# Binder mutations against an HdeA/HdeB family protein

The target is an HdeA/HdeB family protein from Stappiaceae.

Target sequence: MRLAVFAVIALAAQPAFAWSETEQYDAASQLGSVIAAEGFCDMAYNQSAISAYIESTVPADDMGFASLLDTTVDIAVYNQEGMAQSQKTAHCTQMRRVAKSFGFID

Starting minibinder sequence: LRDLERLIERAAGRARSRRELEQIMEIFLRAIDLGMIPDAMAANPGEKVTKAEAREFVRREFDRLIREHDASQ

Co-folded model of the target and the binder:
């Protein structure tokens, strides 16, 4: 009887946001590591770029990503606190490359 | 394992539901598999803590936390 209602709901429910648990974890892990590296590696990220990255990477209906991200940031911070000086240099070199790849820095 | 327990309790303190506790547990299990928490696995000098032992510790901790969450409802 109301064709327009089910068409709108179907489109909103069916975007190709079919990411697996593994993809969700990988995204949260990568982003969490990069976020933890901002202060640790003396970087300053563009906040709008972080927002754009999340919007393009995380399905809009994923209600659990933020909690997972916070946990992966905590784990990354712990991992950073254990680094020797040469490990920190290597880590921050790689994190600068990743941050640039994500668009967070130039 | 003391550092791993601290990380678990900090993350679990943010959880507002049983589902969030289960999701956080999976993050720790995957992080262990990937070697991202090496210091937590080697908590004592001379002690060998395998990935399997660390994973079992995580499961026991979250089983307890989930039971405590369910009891507090």
């Amino acid at each position: 009887m109301r064709l327009a209602v089910f068409a709108v709901i179907a489109l909103a429910a069916q975007p190709a946001f079919a990411w697996s648990e593994t993809e969700q974890y990988d995204a949260a892990s990568q982003l969490g590591s990069v976020i933890a590296a901002e202060g640790f590696c003396d970087m300053a990220y563009n906040q709008s770029a972080i927002s754009a990255y999340i919007e393009s990477t995380v399905p809009a209906d994923d209600m659990g990503f933020a909690s997972l991200l916070d946990t992966t940031v905590d784990i990354a911070v712990y991992n950073q606190e254990g680094m020797a000086q040469s490990q920190k240099t290597a880590h921050c070199t790689q994190m600068r490359r990743v941050a640039k790849s994500f668009g967070f820095i130039d | 394992l003391r550092d791993l327990e601290r990380l678990i309790e900090r993350a679990a303190g943010r959880a507002r539901s049983r589902r969030e506790l289960e999701q956080i547990m999976e993050i720790f299990l995957r992080a262990i598999d990937l070697g991202m928490i090496p210091d937590a696995m080697a908590a004592n000098p001379g002690e060998k803590v395998t990935k399997a032992e660390a994973r079992e510790f995580v499961r026991r901790e979250f089983d307890r936390l989930i039971r405590e969450h369910d009891a507090s409802q």

All structures and binding effects described here are computed rather than measured.

## Around target T71 and Y78

In the binder's first helix, A11 rests against target T71. What does A11V do to binding?

It greatly impairs predicted binding, so the starting design remains the template, the best design so far on which each step builds. No reliable bound arrangement emerges, suggesting too little room for a branched side chain.

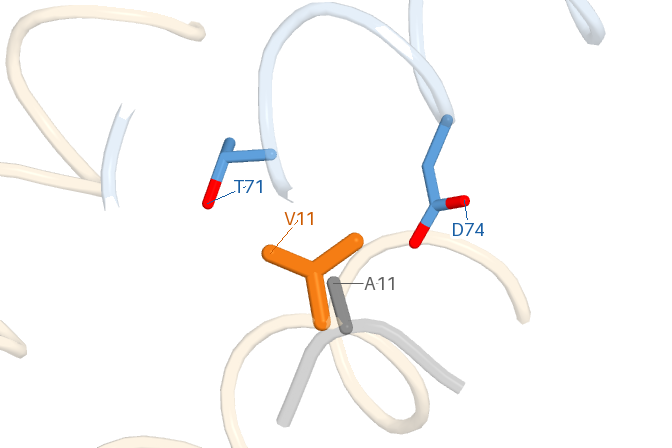
A11V near target T71 and D74, with the old side chain gray, the new one orange and target residues blue. Only one of the repeated predictions is pictured each time, with dashes for its possible hydrogen bonds; the text follows the consensus of the predictions, so the two can differ.

What's the verdict on A11T, which replaces the same alanine beside target T71?

Unfavorable: predicted binding is weaker. Threonine touches target T71 and D74, but binder R10 stops packing against D74. Branching probably crowds this spot, though a hydroxyl may suit the polar surroundings better than valine's methyl.

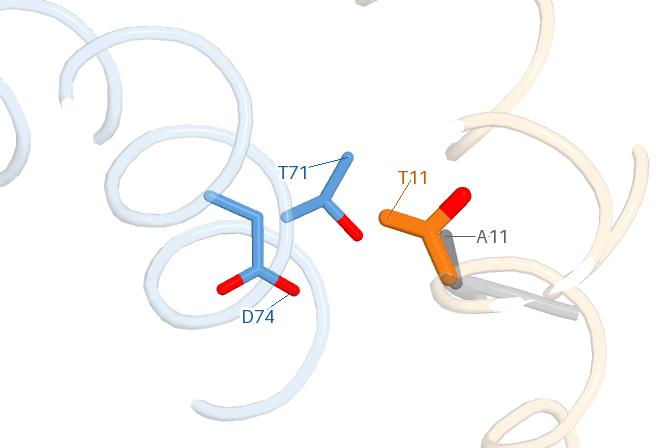
A11T beside target T71 and D74.

Binder D3, in the first helix, lies against target Y78 and hydrogen-bonds to it. Would D3V be expected to bind more weakly than the template, or more strongly?

Probably neither; the predictions are roughly equal, and D3 stays. Valine keeps the Y78 contact without the hydrogen bond, so that bond appears dispensable.

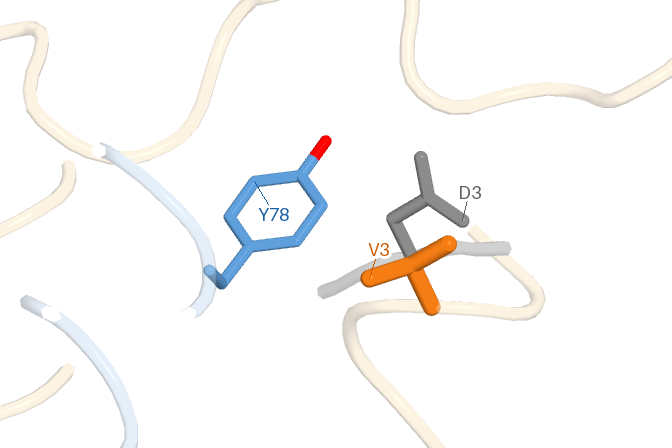
D3V beside target Y78.

From the binder's second helix, F28 presses against target T71 and I75. What is the impact of F28V?

Predicted binding strength decreases. Valine only grazes I75, and neighboring binder I27 also loses T71. The smaller side chain probably cannot fill the space the ring occupies, and new polar contacts elsewhere do not compensate.

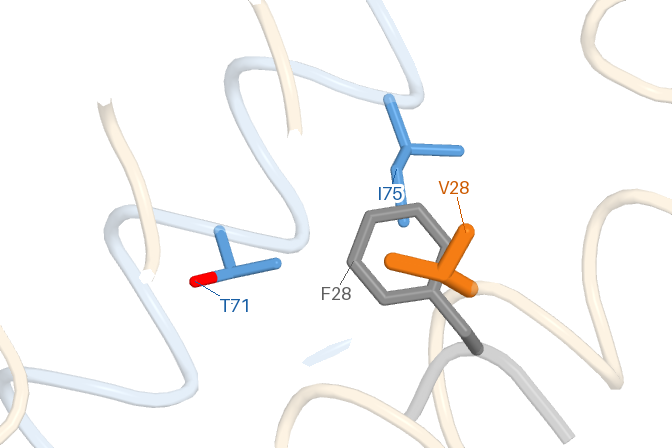
F28V with target T71 and I75.

## The flanks near target L68 and G82

Binder Q23, in the second helix, only brushes target G64 and L68. Is Q23H predicted to bind less well than the template?

Yes, weaker binding is predicted. Histidine sits more firmly against L68, while binder R10 loses its packing with target D74. A rigid ring may fit here less comfortably than flexible glutamine.

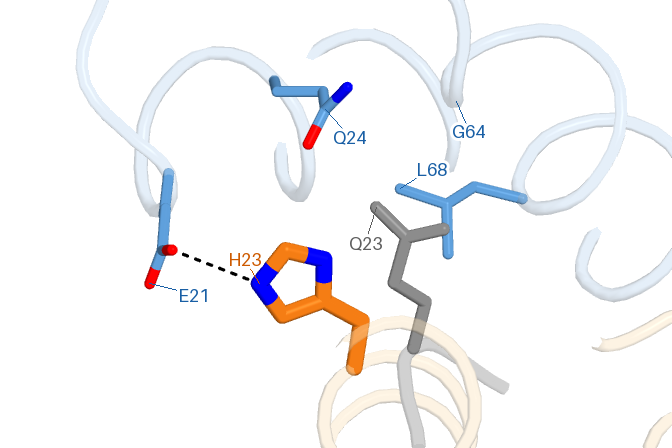
Q23H among target E21, Q24, G64 and L68.

Binder D39, in the third helix, has no lasting contact with the target. Is D39I worth pursuing?

No, it is predicted to bind worse. Isoleucine also fails to engage the target, although binder M41 gains contact with target Y78. The contacts do not explain the decline.

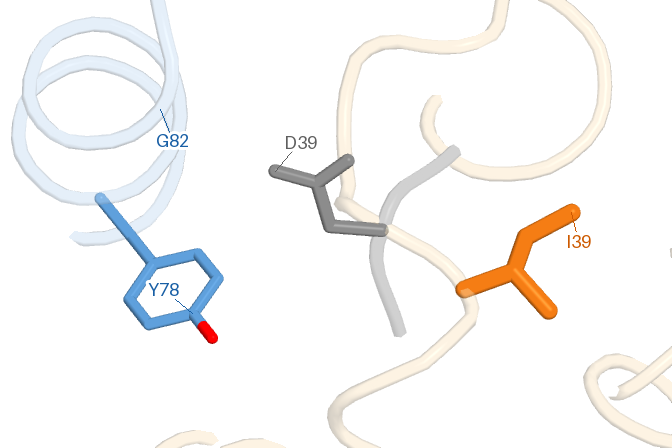
D39I with target Y78 and G82.

## Along the target helix from T71 to Y78

What does F28G, which removes the binder ring lying against target T71 and I75, do to binding?

It severely impairs predicted binding, and the binder cannot be placed with confidence. Together with F28V, this suggests that the cost grows as hydrophobic bulk is removed. Glycine may also destabilize the second helix.

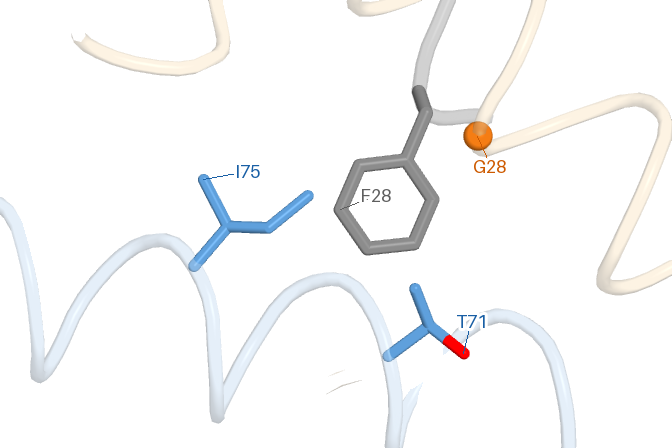
F28G with target T71 and I75.

Binder L7 leans on target Y78 from the first helix. What's the verdict on L7F?

Strongly unfavorable: predicted binding is far weaker, with no dependable model of the complex. Aromatic rings can pair well, but phenylalanine is broader and stiffer than leucine and probably does not fit this space.

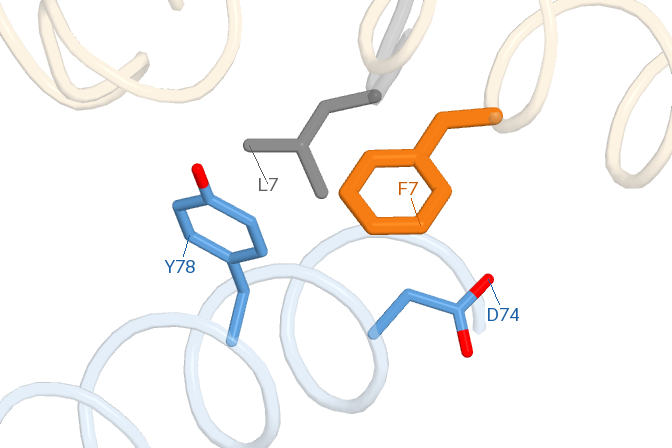
L7F near target D74 and Y78.

Would D3F, replacing the binder aspartate that touches and hydrogen-bonds to target Y78, make computed binding weaker or stronger?

Much weaker, according to the prediction, which finds no convincing docked position. Since valine is tolerated without the hydrogen bond, the ring's bulk is the likelier problem.

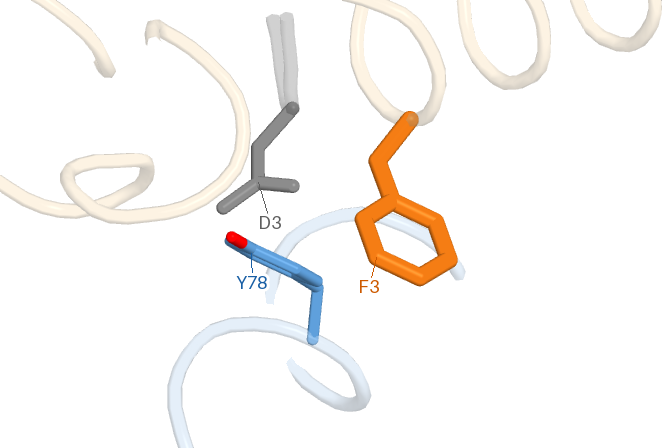
D3F beside target Y78.

## The second helix near target S67

Binder E20, in the second helix, makes glancing contact with target S67. What is the impact of E20Y?

Predicted binding strength is essentially unaffected, and the mutation is not kept. Tyrosine lies against target G64 and S67 and hydrogen-bonds to the M63 backbone, while binder R10 loses its packing against target D74. Gains and losses may cancel.

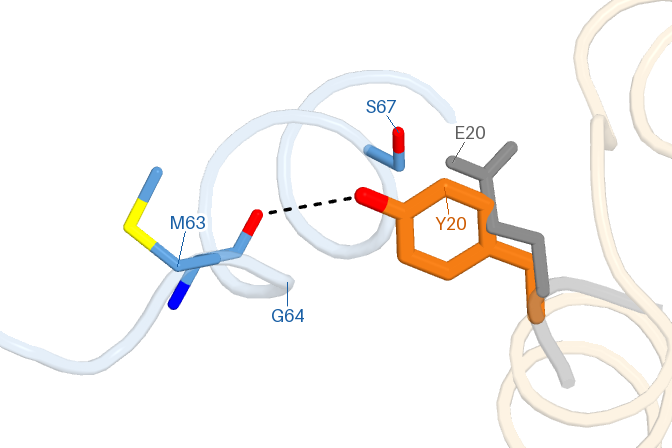
E20Y with target M63, G64 and S67.

One turn along, binder I24 lightly touches target S67, L68 and T71. Would I24V be expected to bind less well than the template?

No; comparable binding is expected, and I24 stays. Valine still skims L68 and T71, so isoleucine's extra carbon seems to contribute little.

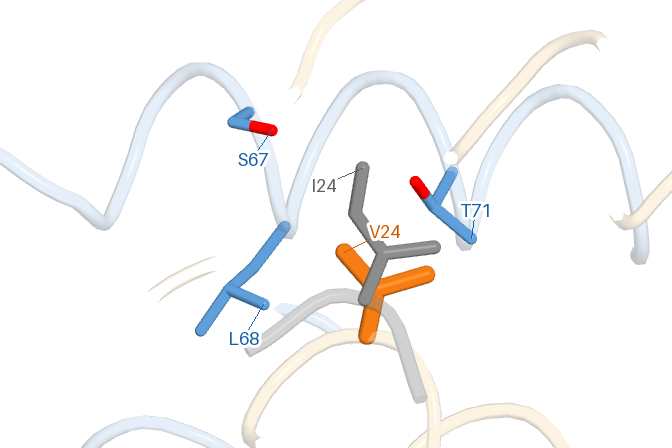
I24V with target S67, L68 and T71.

## Around target Y78 and L68

Is D3Q worth pursuing, given that the binder's aspartate nestles against target Y78 and hydrogen-bonds to it?

No, its computed binding is worse. Glutamine touches Y78 without the hydrogen bond, and binder R10 no longer packs against target D74. Taken with valine and phenylalanine, this suggests that compactness matters more than polarity here.

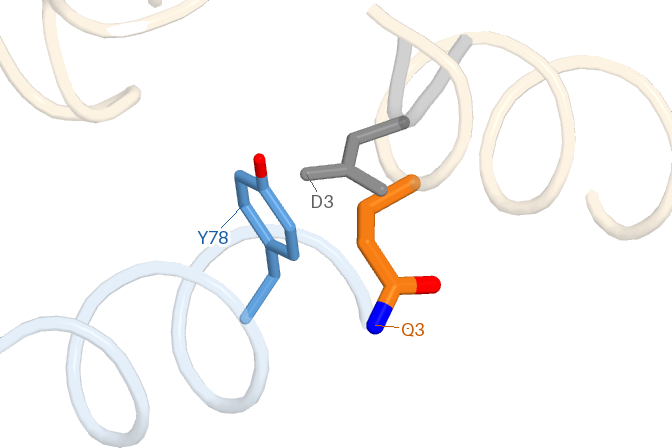
D3Q beside target Y78.

Binder D39 makes no steady contact from the third helix. What does D39N do to binding?

It leaves predicted binding about unchanged, so the template keeps D39. Asparagine meets target Y78 and forms a backbone-mediated hydrogen bond with it, to no evident benefit. Given the isoleucine result, this position may prefer a small polar residue, charged or not.

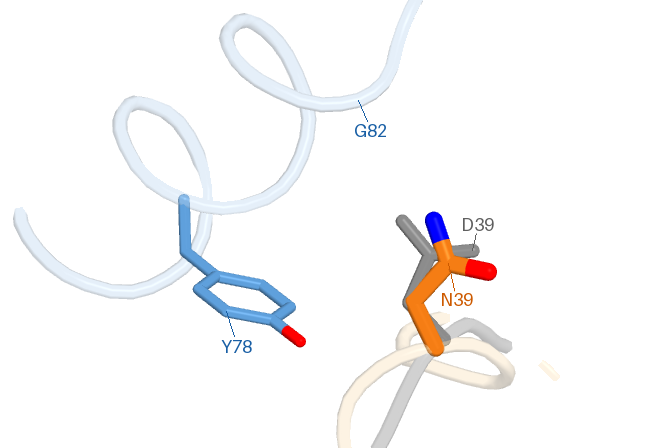
D39N with target Y78 and G82.

What's the verdict on Q23Y, at the binder glutamine that grazes target G64 and L68?

Unfavorable: weaker binding is predicted. Tyrosine contacts target L68 and E21 and hydrogen-bonds to E21, so the contacts alone do not account for the loss. As with histidine, accommodating a ring may carry a cost.

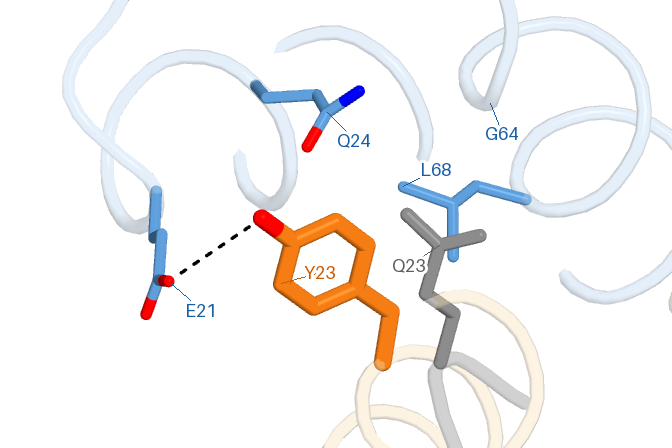
Q23Y among target E21, Q24, G64 and L68.

Would L7R, replacing the binder leucine against target Y78, be expected to bind more weakly than the template, or more strongly?

More weakly, the prediction says. Arginine still touches Y78 and hydrogen-bonds to the target D74 backbone, but binder D3 loses its hydrogen bond to Y78, and binder R10 its packing against D74. Side chains larger than leucine seem to disturb this cluster.

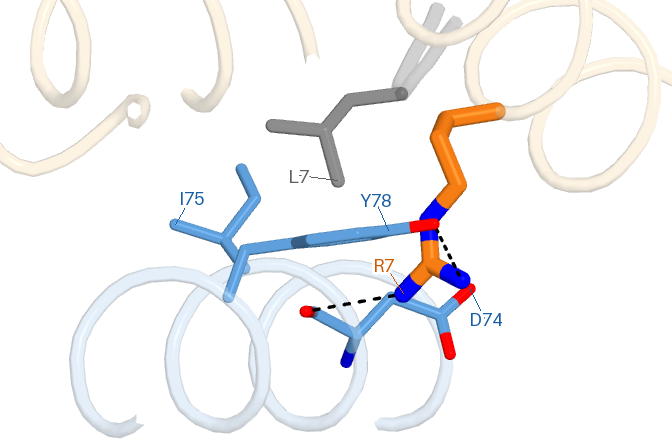
L7R with target D74, I75 and Y78.

## The rim of the interface and the scaffold beyond

What is the impact of E20Q, which neutralizes the binder glutamate that brushes target S67?

Predicted binding strength increases, and E20Q joins the template. Glutamine lightly touches target M63, G64 and S67, while binder R14 gains a salt bridge to target D70. Shedding negative charge may suit this acidic surface, but tyrosine is also neutral and brings no gain, so shape probably matters too.

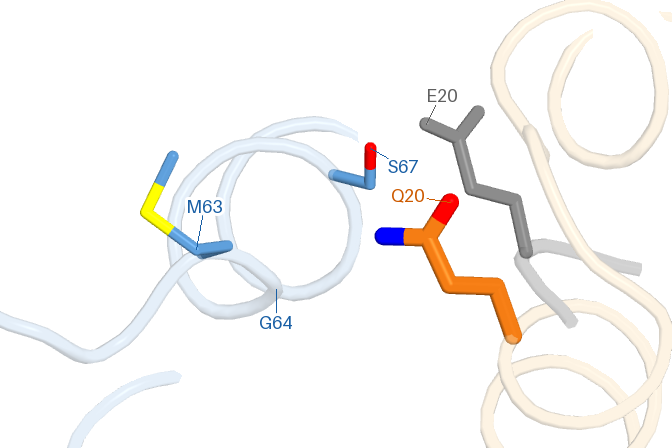
E20Q with target M63, G64 and S67.

Binder D63, in the fourth helix, has no stable contact with the target. Is D63G predicted to bind less well than the E20Q template?

No; better binding is predicted, and D63G is carried forward. Glycine does not engage the target either. Elsewhere, binder R14 gains contact with target S67, and binder I27 loses target T71. These shifts offer no clear explanation, and the effect is presumably indirect.

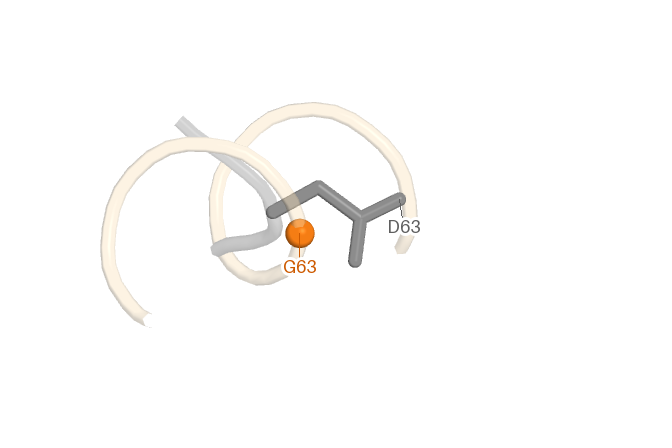
D63G, with no target residue close enough to be drawn.

## The third helix and target Y78

Binder P45, in the third helix, has no persistent target contact. Is P45T worth adding to the E20Q/D63G template?

Yes, it is predicted to bind better, and it is kept. Threonine only skims target Y78, but binder M41 takes over from I37 against that ring, binder A43 reaches target G82, and binder I27 regains target T71. Removing proline's backbone constraint may let this helix settle more favorably.

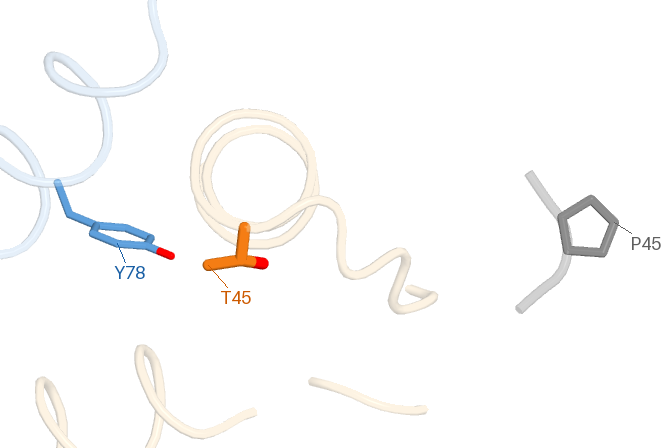
P45T near target Y78, with the old binder laid onto the new pose.

In the same helix, binder A40 sits against target Y78. What does A40W do to binding?

It greatly impairs predicted binding, so A40 stays. Tryptophan touches Y78 and hydrogen-bonds to its backbone, but binder M41 loses Y78, binder F28 loses target T71, and the salt bridge from binder R14 to target D70 disappears. The large ring probably levers the binder out of position.

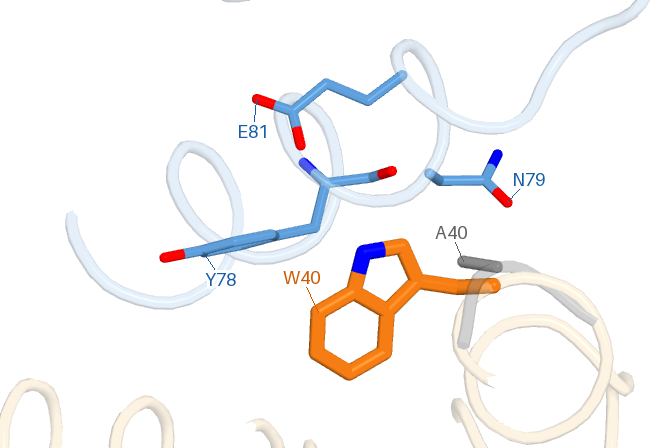
A40W with target Y78, N79 and E81.

## The whole interface

The best design carries E20Q/P45T/D63G. It has a confidently modelled interface and is predicted to bind far better than the starting design.

Final sequence: LRDLERLIERAAGRARSRRQLEQIMEIFLRAIDLGMIPDAMAANTGEKVTKAEAREFVRREFGRLIREHDASQ

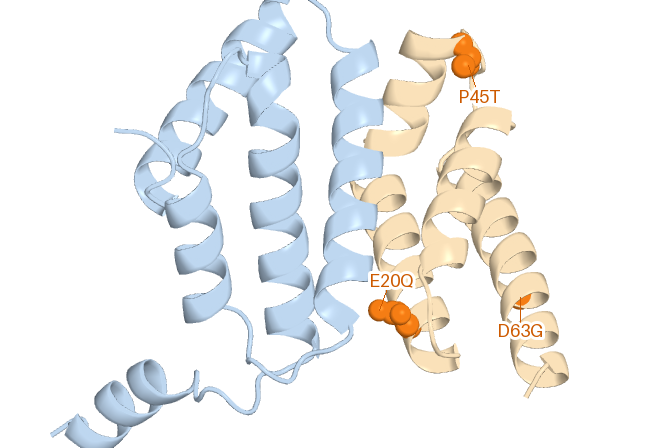
The final complex, with the target pale blue, the binder pale orange and the side chains that differ from the start as orange spheres.

The predictions favor a hydrophobic center, with binder I27 and F28 together covering target Y25, L68, T71, T72 and I75, and a large side chain at position 28. Nearby, they favor alanine at binder position 11, against target T71. Around target Y78, they favor a compact binder residue at 3, leucine at 7 and alanine at 40.

At the edges, binder R10, R14, R19 and R30 form modelled salt bridges with the target's acidic residues, although no step tests these arginines directly. The preferred binder has glutamine at 20 and 23, a small polar residue at 39, threonine over proline at 45 and, for unclear reasons, glycine at 63.

The predictions argue against branching at binder position 11, shrinking F28, arginine at 7, and rings at 3, 7, 23 or 40. A new contact or hydrogen bond does not by itself promise better predicted binding.